Nanobody variants against endoribonuclease YbeY

Target, YbeY from a candidate division WOR-3 bacterium: MKIRVIEYGKVKLSPTFKKRIKNLLESLLRKENHRLEELNVIFTTDNRVKRINKTFLGKNKPTDVLSFNLDAVGEIYISVDTARKKAKEYGFDAEYEMARYCIHGLLHIIGYDHKDKSKASLMEKKEEEYLALWRNS

Starting nanobody, numbered sequentially along the chain: EVQLVESGGGVVQPGGSLRLSCAASGSLDDVFFMAWYRQAPGKQRELVALITKFGGTSSADSVKGRFTISRVNAKDTVYLQMNSLRPEDTALYYCYMLDFTEDDVDEYWGQGTLVTVSS

Co-folded model of the target and the binder:
């Protein structure tokens, strides 16, 4: 199992944040008893996330997080621009918002969804559980 | 500017196999996305398979289990192995690259290679 935290484009993250994200996602996978050979978490710009979304998912809009389950490889694309904007708008820490996006993306890769009230409630409960781990780490 | 040149298309009987190649004029080491698309007569171009920089792959449901995309960065080449070919796989197959620059997103298309599956 290999987790990579990648800066793609003109995006800079602190080494401390990258280590914390890697540790969080390792804990999440272990607690959920889910196996991947590789997980790549790519932090990038709104423009790149929008283009990936349009090209491969057919949606022409920015989004905060994209996730792909690619033959035992998980890939999560995070818009740092969106996270910073949301953090500023609501008075949150930007790293907290990025951690939220990573948790959300990985839960989708594992198989959680929010298509009905029961599933949405469970996924939201799991997101809060892992966000609590982030806050205490 | 990157150029993409496809080869390996041809005429094959149903159940046959072909391997398409896409040679890039530049290095693939930092390219996040390569893909194959196809366009059958009278239809819109559709995604067939994609591969990422880290080797993750995905295929359209219509070809899943039959087609495999791969890349060999040392040769700056992307491949599409097509097995168990069907008449509905007849199409012009295009290589595609999505490349990112600092302030822009560039896409490149090959000219296409024709695959004809006929009984």
């Amino acid at each position: 199992m290999k987790i990579r935290v990648i800066e793609y484009g003109k995006v800079k993250l602190s080494p401390t944040f990258k280590k914390r994200i890697k540790n969080l996602l390792e804990s999440l996978l272990r607690k959920e008893n889910h196996r991947l050979e590789e997980l790549n978490v790519i932090f990038t710009t709104d423009n790149r996330v929008k283009r990936i979304n349009k090209t491969f998912l057919g949606k022409n809009k920015p989004t905060d997080v994209l996730s792909f389950n690619l033959d035992a490889v998980g890939e999560i694309y995070i818009s740092v621009d969106t996270a910073r904007k949301k953090a500023k708008e609501y008075g949150f820490d930007a790293e907290y918002e990025m951690a939220r996006y990573c948790i959300h993306g990985l839960l989708h890769i594992i198989g959680y969804d929010h298509k009905d009230k029961s599933k949405a409630s469970l996924m939201e409960k799991k997101e809060e559980e892992y966000l609590a781990l982030w806050r205490n780490s | 500017e990157v150029q993409l040149v496809e080869s390996g298309g041809g005429v094959v009987q149903p159940g046959g196999s072909l391997r398409l190649s896409c040679a890039a004029s530049g290095s693939l080491d930092d390219v996040f996305f390569m893909a194959w698309y196809r366009q059958a007569p009278g239809k819109q171009r559709e995604l067939v398979a994609l591969i990422t920089k880290f080797g993750g792959t995905s295929s359209a449901d219509s070809v899943k289990g039959r087609f495999t995309i791969s890349r060999v960065n040392a040769k700056d080449t992307v491949y599409l192995q097509m097995n168990s070919l069907r008449p509905e796989d007849t199409a012009l197959y295009y290589c595609y690259m999505l490349d990112f620059t600092e302030d822009d997103v560039d896409e490149y298309w090959g000219q296409g290679t024709l695959v004809t599956v006929s009984s």

All structures and outcomes here come from computational prediction, and none is measured in an assay.

1. Basically, F33→R/S59→F pushes predicted binding sharply downward. In the parent, F33 of CDR1 rests against target I52, F56 and Y77, while S59 of CDR2 has no stable contact. The variant trades that ring for a charge and adds bulk at 59. It has no reliable pose to show which replacement matters, and the starting design remains the parent.

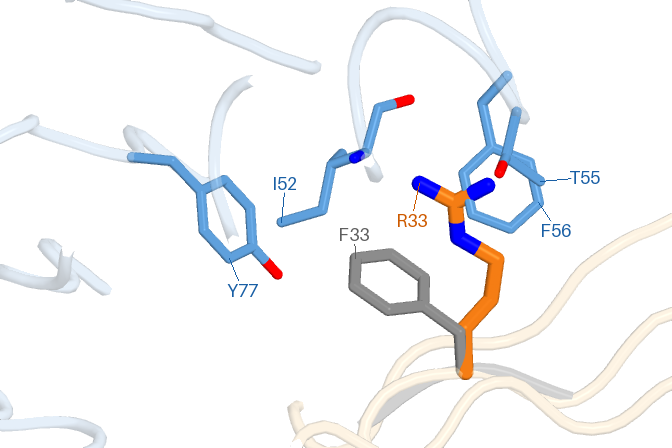
F33→R near target I52, T55, F56 and Y77, with the variant overlaid on the parent's pose (old side chain gray, new orange, target blue). Only one of the repeated predictions is pictured each time, with dashes for its possible hydrogen bonds; only those that persist from model to model count as bonds in the text.

2. Assessed T52→R/T101→Q; the binder is predicted to fall far short of the parent. Binder T52 (CDR2) hydrogen-bonds to target E75, and binder T101 (CDR3) has a backbone hydrogen bond with target R48. Arginine could in principle pair with E75, yet no dependable pose emerges. The longer side chains may not fit where the threonines sit.

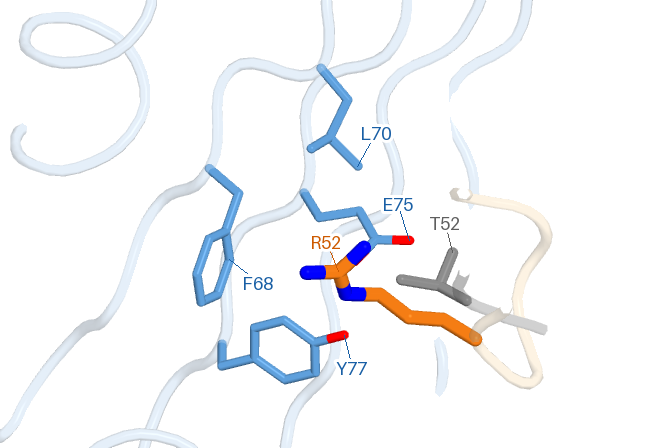
T52→R beside target F68, L70, E75 and Y77.

3. Taken as a pair, F33→R/S58→G appears to favor binding in the model. Binder R33 still lies against target F56, gives up I52, and forms a salt bridge with E75 and a hydrogen bond with Y77. Arginine's long stem and charged tip plausibly suit this mixed aromatic and acidic patch. In CDR2, S58 grazes target L70, and G58 also brushes D71 and V73. The pose shifts: binder L47 gains target F68 and L70, and binder L50 gains F68, while binder F32 loses target Y8 and binder T52 loses E75. Variant 1 also contains R33, so its value seems to depend on the accompanying replacement. This variant becomes the parent.

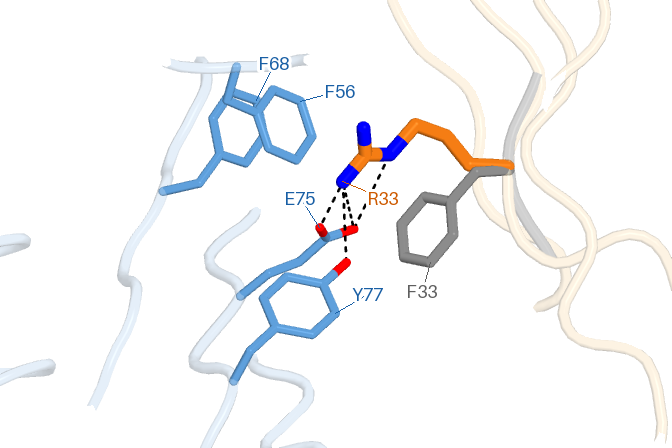
F33→R among target F56, F68, E75 and Y77, with the old binder overlaid on the new pose.

4. The Y96→L/D104→W variant's predicted binding falls far below the parent's. In the parent's CDR3, Y96 leans on target T55, and D104 makes a backbone hydrogen bond with target Y8 and a salt bridge with R51. Tryptophan cannot keep that charge pair, a possible cost, but the variant cannot be placed reliably enough to tell.

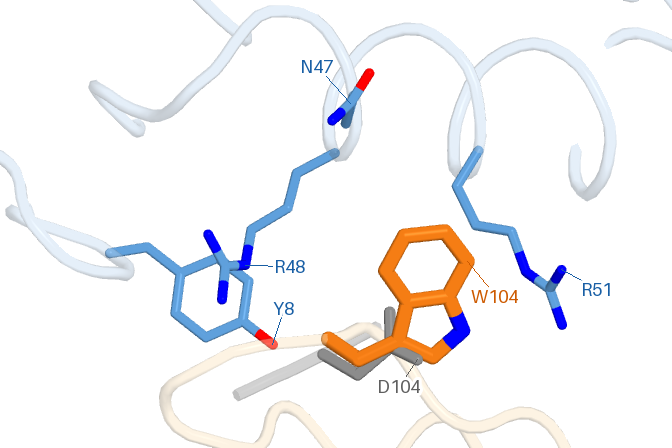
D104→W near target Y8, N47, R48 and R51.

5. Basically, R33→Y/F54→K sends modelled binding steeply downward. Tyrosine lacks the charge that pairs binder R33 with target E75. Binder F54 (CDR2) covers target R4, I6, E38 and N40, a strand surface that may suit a flat ring better than a lysine close to R4. With no trustworthy pose, both explanations remain inferences.

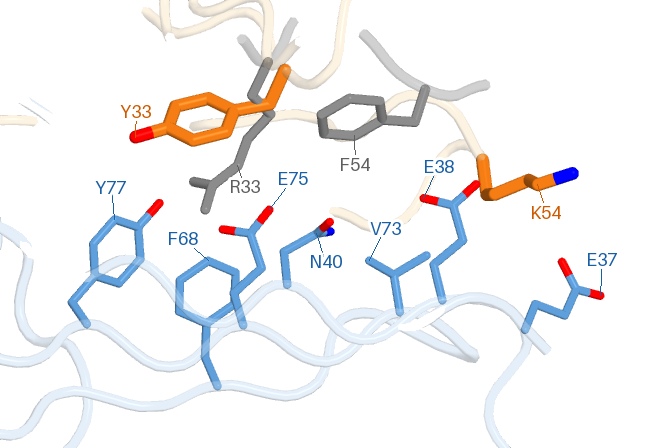
R33→Y/F54→K with target E37, E38, N40, F68, V73, E75 and Y77.

6. Assessed R33→I/L50→T; the binder greatly underperforms the parent in the prediction and finds no settled pose. Isoleucine can supply neither the salt bridge to target E75 nor the hydrogen bond to Y77. Binder L50 (CDR2) nestles against target F68, L70 and V73, a hydrophobic patch that the smaller, polar threonine probably covers less well.

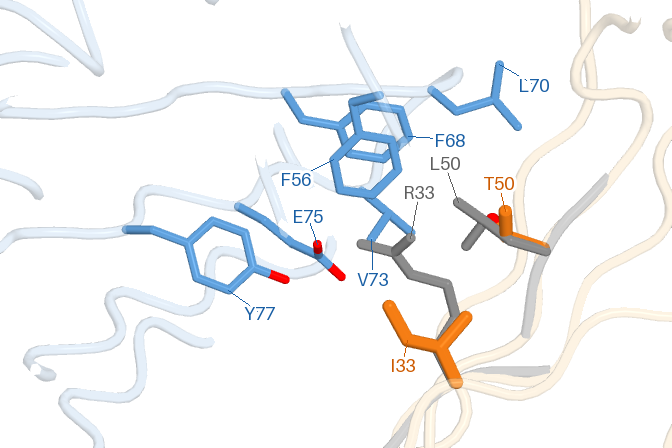
R33→I/L50→T overlaid on the parent's pose, with target F56, F68, L70, V73, E75 and Y77.

7. Taken together, G58→Y/E102→D appears to strongly disfavor predicted binding. Despite its size, binder Y58 only skims target L70 and D71. In CDR3, E102 has a backbone hydrogen bond with target R48, whereas D102 merely brushes target K10, N47 and R48. The pose shifts, and binder F32 gains target Y8, I52 and Y77. However, binder R33 loses its salt bridge and framework L47 leaves target F68 and L70, losses that may outweigh the gains.

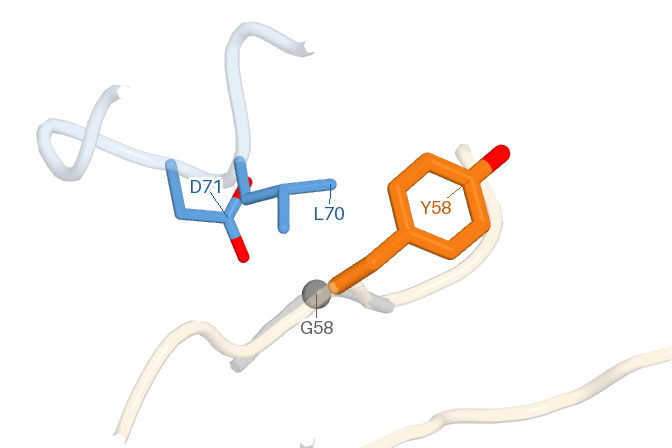
G58→Y beside target L70 and D71, with the old binder overlaid on the new pose.

8. The S59→F/D103→T variant outperforms the parent in predicted binding. Local contacts do not explain why: binder position 59 still grazes target L70 and D71, and position 103 (CDR3) keeps its backbone hydrogen bond with target R48. Elsewhere, binder F32 gains target N40, binder D106 gains a hydrogen bond to target Y8, and binder D104 moves its backbone bond from Y8 to target R51. Binder F100 loses target I52, and binder E102 loses its bond to R48. Both replacements carry forward.

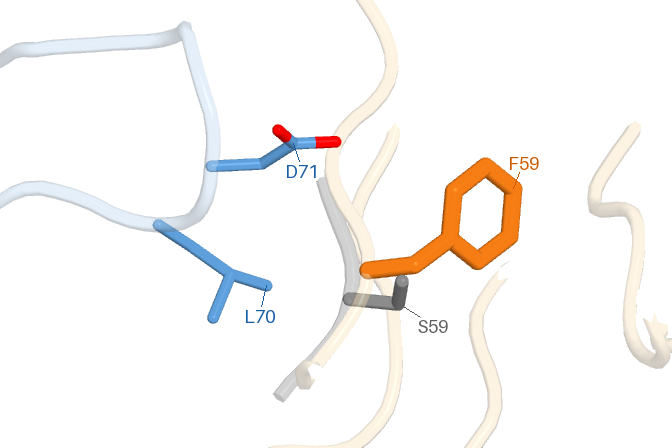
S59→F beside target L70 and D71.

9. Basically, R33→P/L50→W drives computed binding far downward. The binder adopts a different pose, with both new residues against target F56. Gone are the salt bridge from binder R33 to target E75 and the fit of binder L50 against target F68, L70 and V73. Proline removes the charge and constrains the backbone, while tryptophan may be too large for the leucine's site.

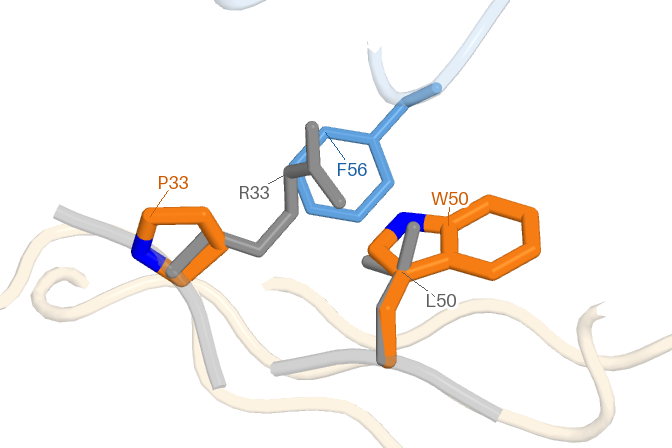
R33→P/L50→W at target F56, with the old binder overlaid on the new pose.

10. Assessed D106→E/E107→D; the binder is predicted to outperform the parent. These CDR3 replacements preserve charge and alter reach. Binder D106 hydrogen-bonds to target Y8 and forms salt bridges with R48 and R51, yet E106 holds no lasting contact. Binder E107 hydrogen-bonds to target T55, which D107 hardly reaches. The benefit may lie elsewhere in the loop: F100 trades target I42 for I52, E102 regains its backbone bond with R48, and D104 returns its backbone bond from R51 to Y8. This variant is the new parent.

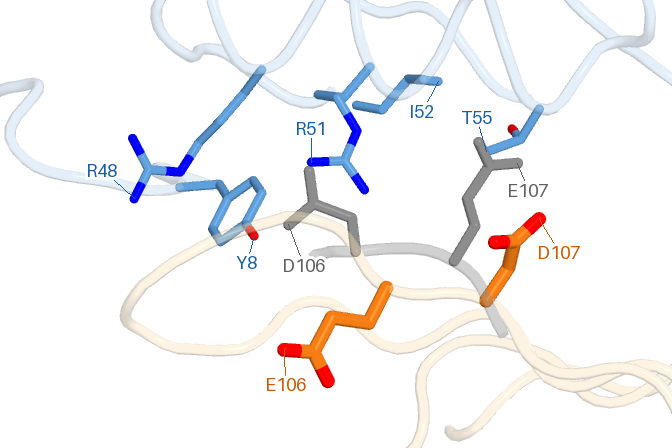
D106→E/E107→D near target Y8, R48, R51, I52 and T55.

11. Taken as a pair, Y96→L/F100→W appears to weaken modelled binding greatly. Binder Y96 only grazes target T55, while L96 contacts target F56, as binder R33 now does too. Binder F100 sits against target Y8, I52 and Y77; W100 keeps both tyrosines but exchanges I52 for I42. The larger ring may fit less well, though the contacts do not clearly explain so large a drop.

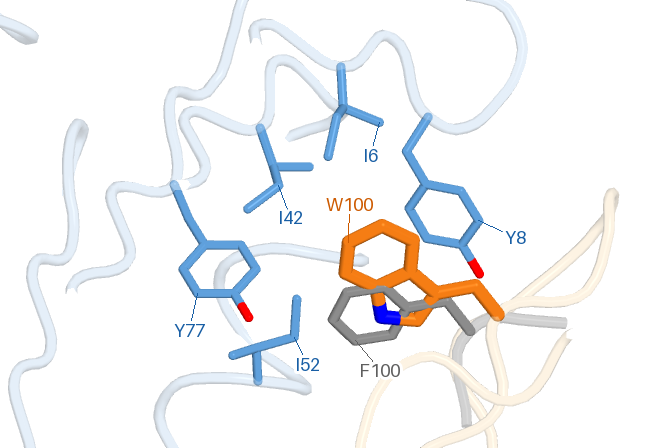
F100→W among target I6, Y8, I42, I52 and Y77.

12. The F32→L/F59→Y variant's computed binding trails the parent's by a wide margin. Binder F32 (CDR1) lies against target E75, whereas L32 meets target I42. Binder F59 has a backbone hydrogen bond with target D71 in this parent, but Y59 only skims L70 and D71. Binder L98 gains target F56, while binder D104 loses its bond to target Y8 and binder V105 loses Y8 and R51, suggesting that the disturbance spreads to CDR3.

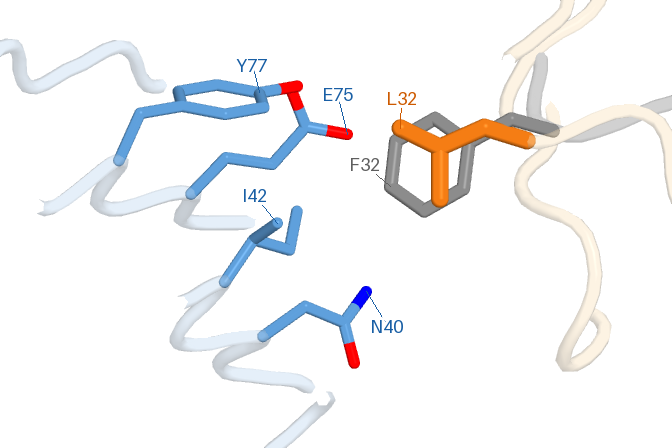
F32→L near target N40, I42, E75 and Y77.

13. Basically, T52→Y/F100→T pushes predicted binding sharply downward, leaving no credible pose. Binder T52 now hydrogen-bonds to target E38, and tyrosine may crowd that site. Threonine at 100 removes the ring that contacts target Y8, I52 and Y77. Either change could account for the loss.

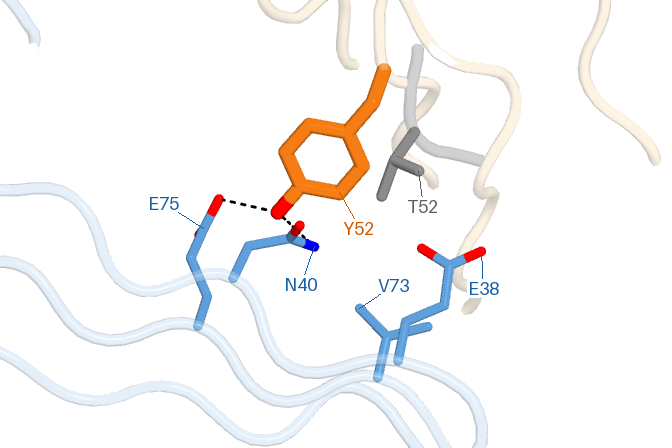
T52→Y near target E38, N40, V73 and E75.

14. Assessed G58→V/L98→F; the binder is expected to do far worse than the parent. Binder G58 only brushes target L70, D71 and V73, and binder L98 (CDR3) scarcely meets target T55, so these contacts explain little. The variant's placement is uncertain, but added bulk or the loss of glycine's backbone freedom may be responsible.

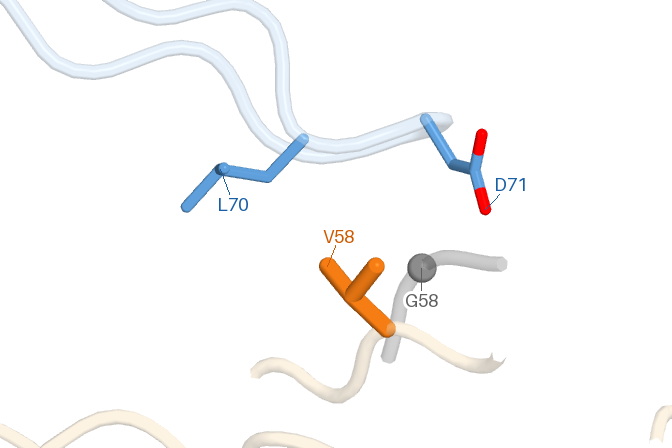
G58→V beside target L70 and D71.

15. Taken together, F32→H/G58→I appears to strongly disfavor binding in the model, and no reliable pose results. Histidine makes the binder ring beside target E75 more polar, while isoleucine adds a branched side chain near target L70, D71 and V73. Every replacement of G58 accompanies a large loss, suggesting a need for smallness or flexibility, though none is tested alone. The parent stays.

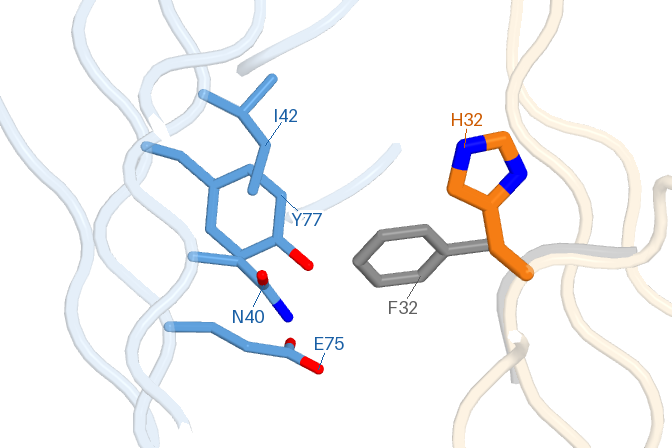
F32→H overlaid on the parent's pose, with target N40, I42, E75 and Y77.

The best design is variant 10, carrying F33→R/S58→G/S59→F/D103→T/D106→E/E107→D. Its interface is confidently modelled, and its predicted binding is far better than the starting design's.

Final sequence: EVQLVESGGGVVQPGGSLRLSCAASGSLDDVFRMAWYRQAPGKQRELVALITKFGGTGFADSVKGRFTISRVNAKDTVYLQMNSLRPEDTALYYCYMLDFTETDVEDYWGQGTLVTVSS

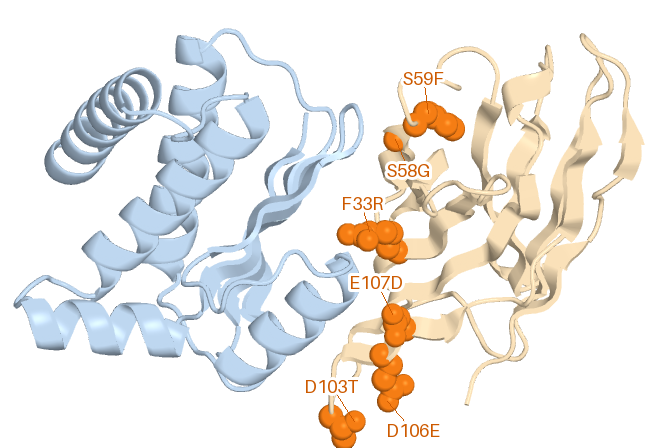
The final complex, with the target pale blue, the binder pale orange and side chains that differ from the start as orange spheres.

The predictions favor a binder that combines hydrophobic cover with a few charge pairs. Leucines at binder 47 and 50 cover the target patch of F68, L70 and V73. Binder F54 lies across target R4, I6, E38 and N40, while binder F100 and V105 supply hydrophobic contact around target Y8 and I52. Binder R33, K64 and D104 pair with target E75, D71 and R51, respectively. The favored design also keeps phenylalanines at 32 and 59, a small hydrogen-bonding residue at 52, glycine at 58, and CDR3 backbone bonds to target Y8, R48 and R51.

The predictions disfavor variants that remove R33, enlarge binder positions 52 or 58, or replace L50, F54, F100 or D104. Additional salt bridges are not automatically better, since the best design gives up those at 106. All replacements come in pairs, so each single-position preference is an inference.